# An antibody Fv against the archaeal protein Alba

The target is the DNA/RNA-binding protein Alba from a Candidatus Bathyarchaeota archaeon: MGSQLDTIKVGKKEVWAYVTACITSFNSGCKELTIRARGDAISKAVDVVNSLERSFLKKIDIKDIKISSDELEDGDKKIWKSAIEIRIAIS

The starting Fv, numbered sequentially along each chain: VH: QVQLQESGPGLVKPSETLSLTCTVSGGPIDRFYWSWIRQPPGKGLEWIGYILFGEIINYNPSLKSRVTISVDTAKNQFSLNLNSVTAADTAVYYCARIPWGPPDYIKRNAGKGVWGQGTPVTVSS VL: DIVMTQSPLSLPVTPGEPASMSCRSSQSPVLFKGFTFLDWYLQKPGQSPQLLIYLASNRASGVSDRFSGSGSGTNFTLKISRVEAEDVGVYYCMQSSVLPHTFGPGTKVDIK

In silico complex, binder last:
Amino acid sequence: MGSQLDTIKVGKKEVWAYVTACITSFNSGCKELTIRARGDAISKAVDVVNSLERSFLKKIDIKDIKISSDELEDGDKKIWKSAIEIRIAIS
Amino acid sequence: QVQLQESGPGLVKPSETLSLTCTVSGGPIDRFYWSWIRQPPGKGLEWIGYILFGEIINYNPSLKSRVTISVDTAKNQFSLNLNSVTAADTAVYYCARIPWGPPDYIKRNAGKGVWGQGTPVTVSS
Amino acid sequence: DIVMTQSPLSLPVTPGEPASMSCRSSQSPVLFKGFTFLDWYLQKPGQSPQLLIYLASNRASGVSDRFSGSGSGTNFTLKISRVEAEDVGVYYCMQSSVLPHTFGPGTKVDIK
Repeated sequence: MGSQLDTIKVGKKEVWAYVTACITSFNSGCKELTIRARGDAISKAVDVVNSLERSFLKKIDIKDIKISSDELEDGDKKIWKSAIEIRIAIS
Repeated sequence: QVQLQESGPGLVKPSETLSLTCTVSGGPIDRFYWSWIRQPPGKGLEWIGYILFGEIINYNPSLKSRVTISVDTAKNQFSLNLNSVTAADTAVYYCARIPWGPPDYIKRNAGKGVWGQGTPVTVSS
Repeated sequence: DIVMTQSPLSLPVTPGEPASMSCRSSQSPVLFKGFTFLDWYLQKPGQSPQLLIYLASNRASGVSDRFSGSGSGTNFTLKISRVEAEDVGVYYCMQSSVLPHTFGPGTKVDIK
């Protein structure tokens, strides 16, 4: 497991925005990225990784996938949301 | 319609810091490369760097030790600081919004590129 | 750094006639499979650069169909089918596949 230098948090934007962020970070010299998402955004995070694997010239290696629960605040109470971290690297 | 306008001093003394601001009107600073490019007198274009999403920053290695690009989202501005200037830093400085990303994104957004008018900066005593 | 070269550096043209210029890169500016990150810009006298061609062969919105880009690998060509007076300026090719992004030295197009 390599050290994480950069993290992309997937939210409400379209898949292409997160793909762009990933490529831009790799072009800046990052060798590994962590793709993080919660709840409904988890499917989108997988779409981001698959889009990179399909189209990016450099090979994408999936190094690790972790699932967890994140504690969030919703007003004056706490809630839990499913979360994913996908660690990817370029060769 | 998005417009970019450079502002800053036109004359800077050697060894001082060149500070420029690009004011963006007609749209937010978000998902494009927000770039600085310069053109020395009678010469070609040189890419300085960009900022993406307010946090992903890349600089031309030739300038990396002296350059800082930043964004102020509240003012809808992004800025260039270039330290320790010399006469070689005399140029017209452009800010630009440049679409970049996967090919399908570029095809959808290529017409959304915008350049400022450019601001001449002279480094002289 | 990817070194971009252009030829000719000066291109005198006659209105109504075709014109052609070339750009060469020290390595292929491909980042996505099947897509070349090679752009052409025109800088008219006293103006900011404007995008003409992106991804080697696609015209930017609002650009006349008199302009066409072609090429692959490391060799690229911009053609103007019929030169008009407003085409005067310096034409730059630029690659955005590898940091730093780099421009060619320009081809200056002037009316004879």

Every structure here is computed, and every binding outcome is inferred from those structures rather than measured.

## CDR-L1 and the heavy-chain loops

According to the structural model, light-chain K33→D sharply decreases binding relative to the starting design, our first reference. The lysine lies against target S55 and L57 and makes a main-chain hydrogen bond with S55. With aspartate, the Fv cannot be placed reliably. A short, charged side chain may be a poor replacement for lysine's long aliphatic stem, and the lysine stays.

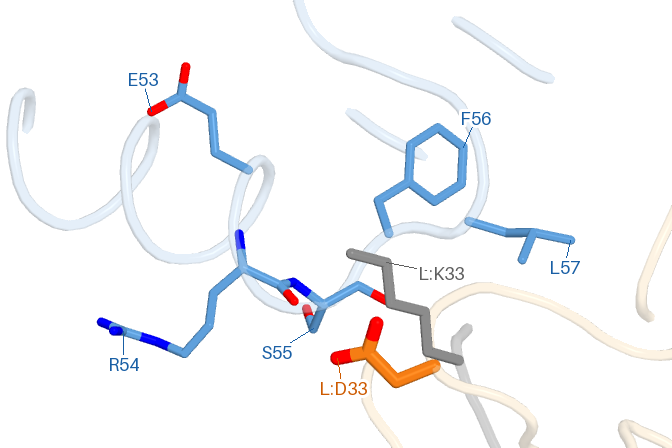
Light-chain K33→D overlaid on the earlier pose near target E53 to L57, with the old side chain gray, the new one orange and target residues blue. In every panel, a dashed line is a polar contact in that particular model; the discussion ignores those that don't recur across predictions.

With heavy-chain R108→E, the Fv is predicted to bind more loosely. The arginine in CDR-H3 only grazes target W16, and the glutamate makes no lasting contact. Heavy-chain Y33 also stops packing against target T24. The charge reversal may disturb the loop, or be unwelcome near the acidic target E14, so the reference keeps R108.

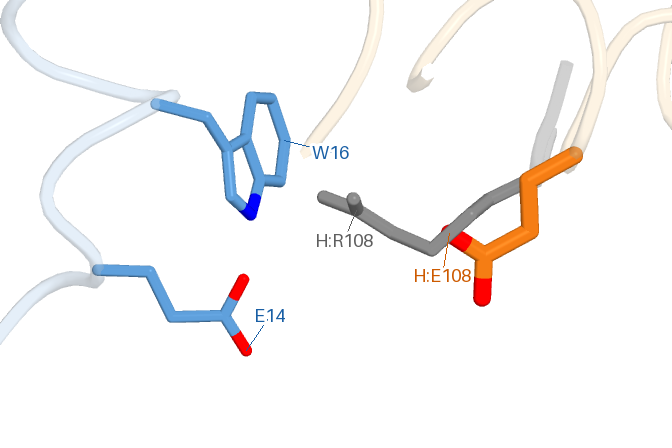
Heavy-chain R108→E with target E14 and W16.

Per the model, heavy-chain Y50→H probably enhances recognition. The tyrosine rests on target T24, whereas the histidine has no stable contact, and the neighbouring residues rearrange. Heavy-chain Y33 leaves T24 to pack on target W16 and hydrogen-bond to T20, while heavy-chain R31 trades W16 for a salt bridge with target E14. I suspect the smaller ring lets the heavy chain settle toward the start of the target helix. This mutant becomes the reference.

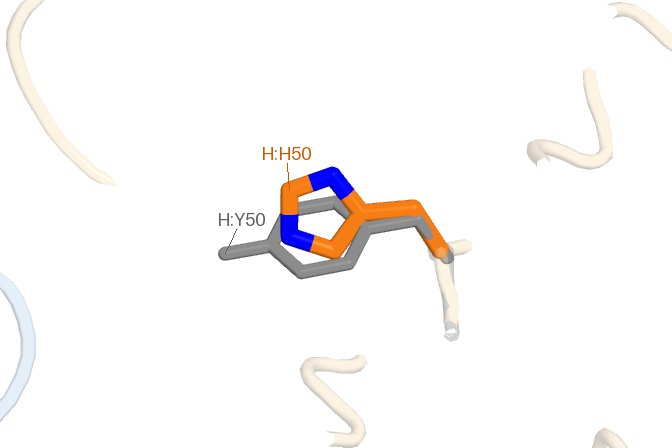
Heavy-chain Y50→H, with the old binder laid onto the new pose and no target residue near enough to draw.

The thing to know about light-chain L31→I is that it greatly weakens the predicted interaction. In the reference, leucine packs against target I23 and its main chain hydrogen-bonds to that of target L57. The isoleucine mutant has no trustworthy pose. The two are isomers, so shape is the likely problem: branching next to the backbone may constrain CDR-L1. Leucine is retained.

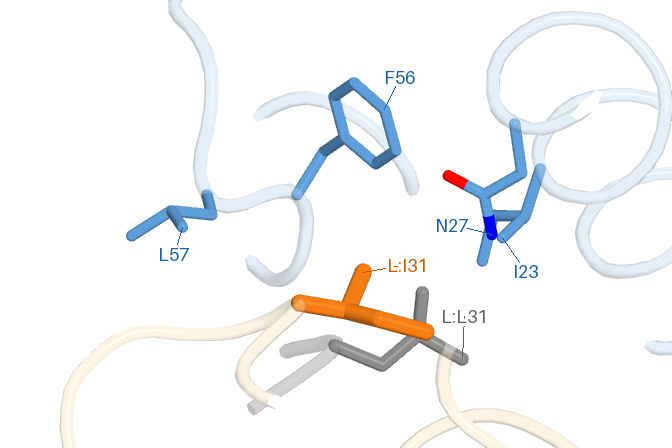
Light-chain L31→I among target I23, N27, F56 and L57.

The way I see it, heavy-chain Y105→F is a loss for predicted binding. Both rings pack on target W16, but heavy-chain Y33 gives up W16 and T20 and returns to its hydrogen bond with target T24. Heavy-chain L52 loses target A17, while light-chain L31 picks up target F56. This partly undoes the shift that came with H50, though the contacts do not show why removing a hydroxyl should do so. The reference is unchanged.

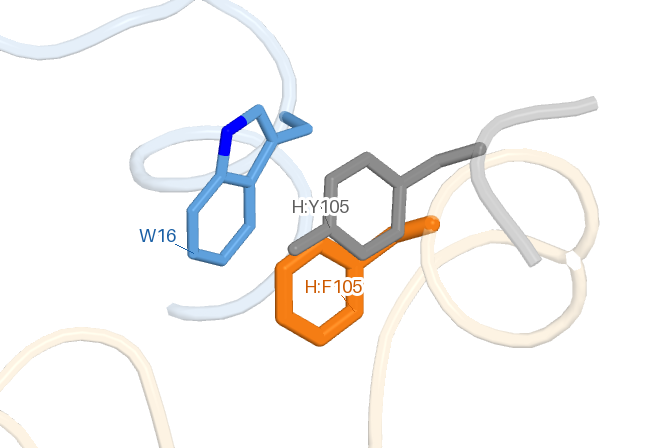
Heavy-chain Y105→F beside target W16.

According to the structural model, heavy-chain F53→G increases binding. The phenylalanine lies on target K13, which glycine hardly reaches. In exchange, heavy-chain I56 now packs on K13, and light-chain L99 gains target T24. Removing the ring plausibly lets CDR-H2 fit more closely around the lysine, perhaps helped by glycine's backbone freedom. G53 joins H50 in the reference.

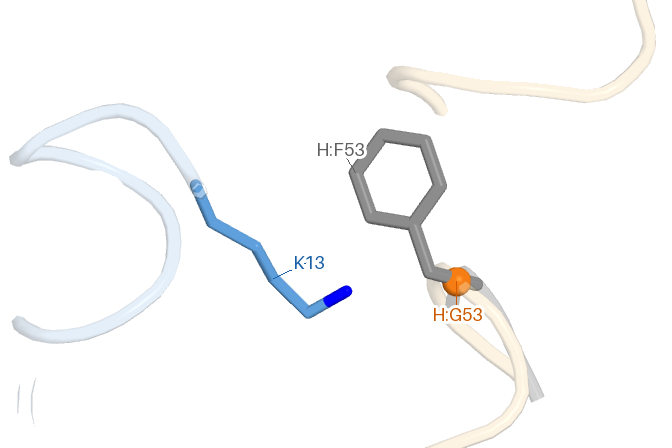
Heavy-chain F53→G beside target K13.

As for light-chain L31→K, the mutant is expected to bind far more loosely. The leucine still packs on target I23 and pairs its backbone with target L57, but with lysine no convincing complex emerges. Placing a charge against this hydrophobic patch is probably costly, and the substitution is dropped.

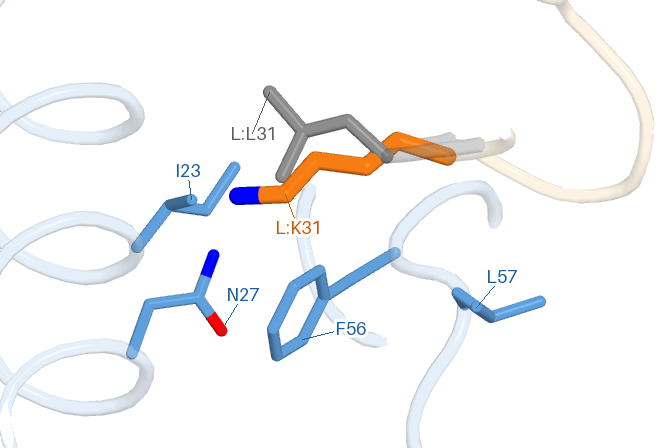
Light-chain L31→K overlaid on the earlier pose, with target I23, N27, F56 and L57.

Per the model, heavy-chain W100→F probably improves recognition. Either ring packs on target T20, so the differences lie elsewhere. Light-chain F32 gains T20 as heavy-chain Y33 lets go of it. Light-chain L31 loses its backbone bond to target L57 but packs on target N27, which also forms a hydrogen bond with the backbone of light-chain V30. The smaller ring seems to make room for CDR-L1 against the helix. The reference now carries heavy-chain H50, G53 and F100.

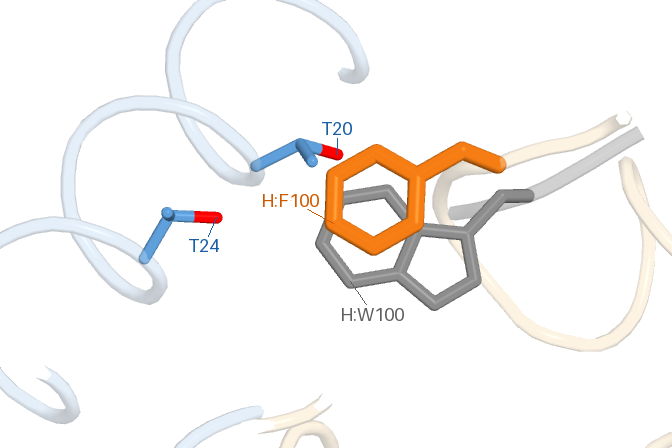
Heavy-chain W100→F with target T20 and T24.

## The light chain around target S28 and L57

Light-chain L99→F weakens the modelled interaction considerably. The leucine in CDR-L3 packs on target T24 and S28. Phenylalanine keeps T24 and a backbone hydrogen bond to S28, but no longer packs on the serine. Across the interface, heavy-chain E55 loses its salt bridge to target K13, G53 its hydrogen bond to K13, and L52 its contact with target W16. New heavy-chain contacts with target K12, K13 and A21 evidently do not compensate. The larger ring may lever the whole Fv out of position, so leucine stays.

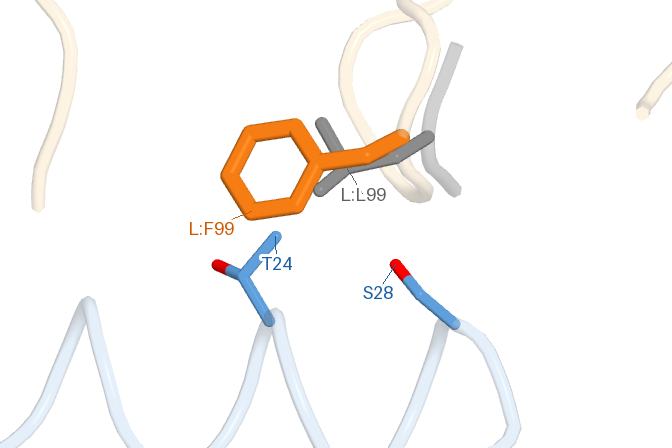
Light-chain L99→F with target T24 and S28.

I read light-chain K33→D, on the current reference, as a large loss for predicted binding. This time there is a pose to inspect. Aspartate still touches target L57, but loses the lysine's packing on target F56 and its main-chain bond to S55. Heavy-chain Y33 and L52 also come off target W16, and G53 loses its bond to K13. The short acid apparently cannot hold this edge of the site, and K33 is kept.

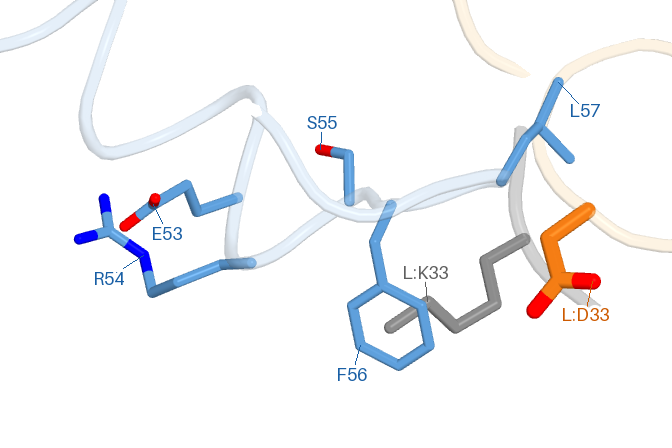
Light-chain K33→D near target E53, R54, S55, F56 and L57.

According to the structural model, light-chain V30→Y leaves binding essentially unaffected. Tyrosine gives up the valine's packing on target L57 but preserves the backbone hydrogen bond to target N27, and heavy-chain Y33 regains target T20. The main chain may matter more here than the side chain. With nothing gained overall, the reference keeps valine.

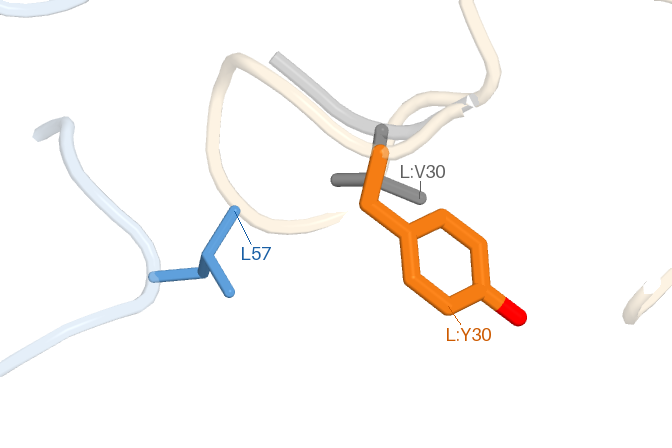
Light-chain V30→Y beside target L57.

## The heavy chain around target K13 and W16

With heavy-chain Y105→F, the Fv is now predicted to bind much like the reference. The ring again stays on target W16. Heavy-chain Y33 and I56 gain target T20 and A21 respectively, while light-chain F32 loses target V19. The earlier penalty therefore seems to depend on the background, which has since acquired heavy-chain G53 and F100. Tyrosine remains.

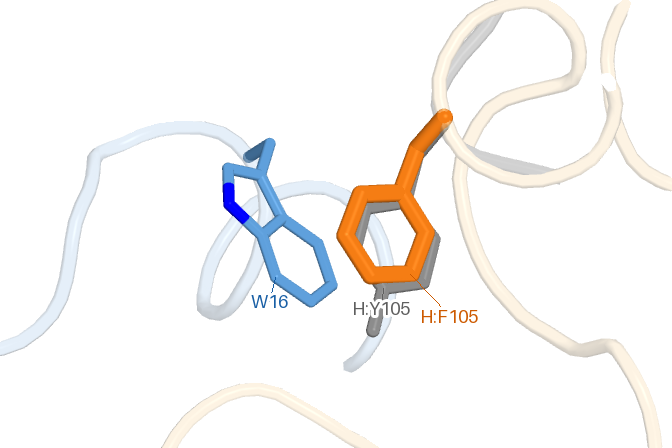
Heavy-chain Y105→F next to target W16.

Per the model, heavy-chain Y105→W probably leaves recognition intact. Unlike tyrosine, the tryptophan makes no consistent contact with target W16. Heavy-chain L52 also loses W16 and light-chain K33 loses target F56, while heavy-chain Y33 gains target T20. Packing from position 105 appears dispensable in this background, but the substitution offers no advantage and is not adopted.

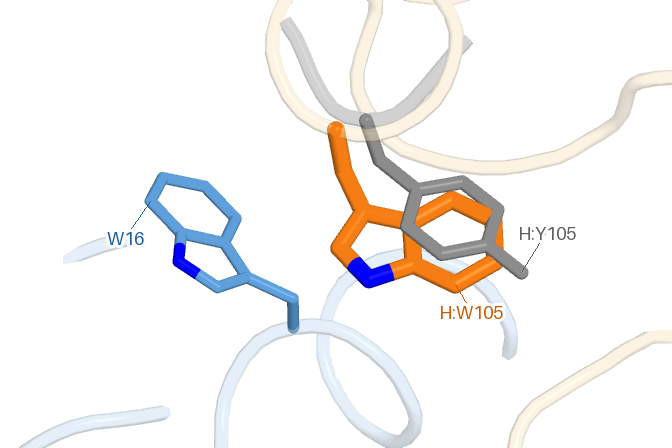
Heavy-chain Y105→W near target W16.

The thing to know about heavy-chain L52→D is that it leaves the predicted strength of the interaction about the same. Leucine packs across target K13, W16 and A17. Aspartate engages only K13, adding a salt bridge and a backbone hydrogen bond. Meanwhile heavy-chain R31 loses its salt bridge to target E14, Y33 leaves W16, and G53 loses its bond to K13. It looks like an even trade of broad packing for a local charge pair, and the reference keeps leucine.

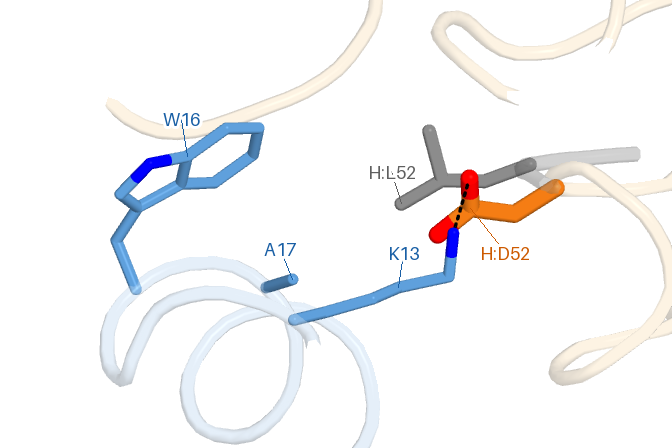
Heavy-chain L52→D with target K13, W16 and A17.

## Along the target helix, from W16 to N27

To my eye, light-chain S97→L is a major loss for computed binding. The serine makes a backbone hydrogen bond to target N27, and the leucine mutant cannot be positioned with confidence. Leucine has the same backbone groups, so its bulk more likely crowds the site or reshapes CDR-L3. Serine is retained.

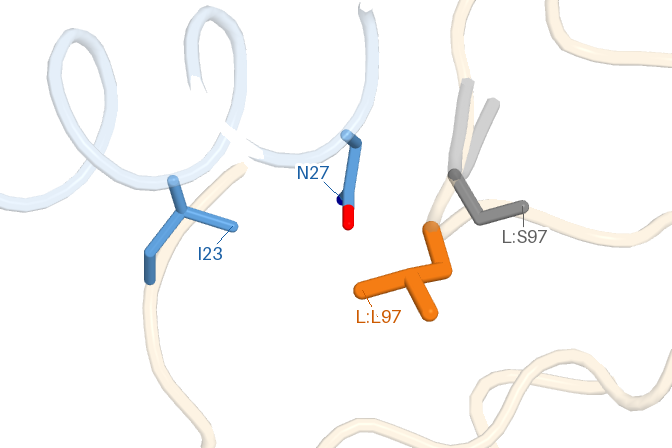
Light-chain S97→L near target I23 and N27.

According to the structural model, light-chain L31→M makes no real difference to binding. Methionine keeps the leucine's packing on target I23 and exchanges target N27 for T24. Like leucine, it is uncharged and does not branch next to the backbone, which could explain why it is tolerated where isoleucine and lysine were not. Those were tried on earlier references, however, when this residue still had its backbone bond to target L57. Leucine stays.

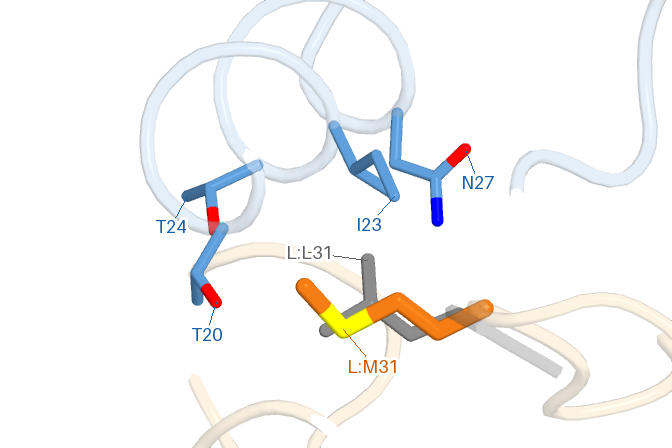
Light-chain L31→M among target T20, I23, T24 and N27.

With heavy-chain G101→P, binding is expected to be far looser. The glycine only brushes target W16 and T20, yet the proline mutant has no dependable pose. Proline restricts the backbone and here precedes two other prolines, so it probably prevents the CDR-H3 shape that presents F100 and P102 to the helix. Glycine is kept.

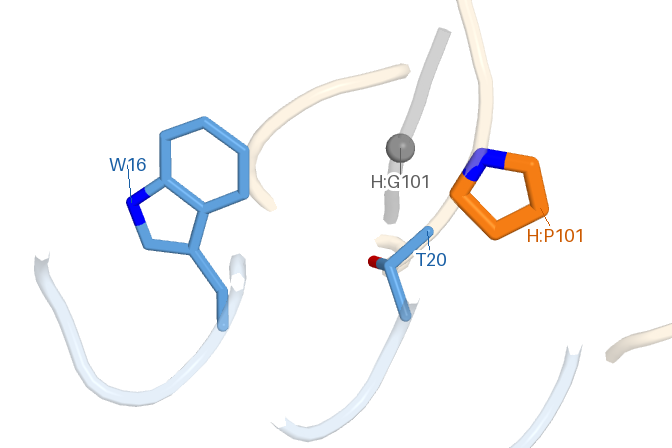
Heavy-chain G101→P near target W16 and T20.

## What this target wants from a binder

The best design carries heavy-chain Y50→H, F53→G and W100→F, with the light chain unchanged. It is predicted to bind far better than the starting Fv, although confidence in its interface is only moderate.

Its sequence is: VH: QVQLQESGPGLVKPSETLSLTCTVSGGPIDRFYWSWIRQPPGKGLEWIGHILGGEIINYNPSLKSRVTISVDTAKNQFSLNLNSVTAADTAVYYCARIPFGPPDYIKRNAGKGVWGQGTPVTVSS VL: DIVMTQSPLSLPVTPGEPASMSCRSSQSPVLFKGFTFLDWYLQKPGQSPQLLIYLASNRASGVSDRFSGSGSGTNFTLKISRVEAEDVGVYYCMQSSVLPHTFGPGTKVDIK

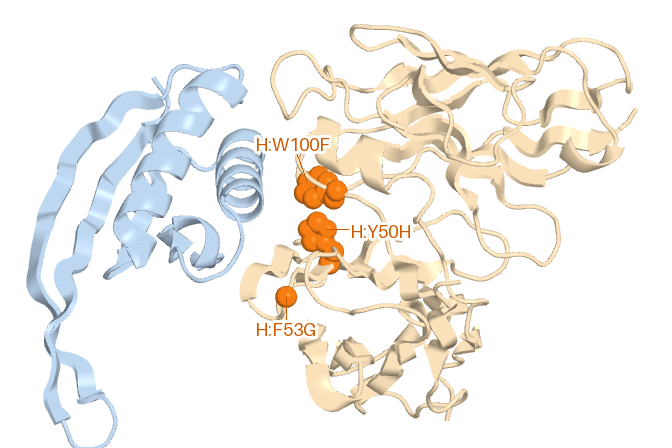
The whole final complex, with the target pale blue, the binder pale orange and the side chains that differ from the start shown as orange spheres.

The predictions favor a binder that follows the target helix from W16 to S28 and holds the loops on either side. At one end, target K13 and E14 pair with complementary charges from heavy-chain E55 and R31. Heavy-chain Y33, L52, I56, P102 and Y105 supply aromatic and aliphatic packing over target W16 to Y18, and F100 covers T20. Smaller residues are favored over the original aromatics at heavy-chain 50, 53 and 100, apparently because they let neighbouring loops fit better.

At the other end, the predictions favor preserving the light chain. Leucine or methionine at 31, together with F32, covers target I23. The long side chain of K33 lies on target F56 and L57 while its backbone bonds to S55. V30 and a small residue at 97 offer backbone hydrogen bonds to target N27, and leucine at 99 fits against T24 and S28.

The models tolerate some variation at light-chain 30 and heavy-chain 52 and, in the final background, other aromatics at heavy-chain 105. They argue against an acid at light-chain 33 or heavy-chain 108, isoleucine or lysine at light-chain 31, added bulk at light-chain 97 or 99, and proline at heavy-chain 101.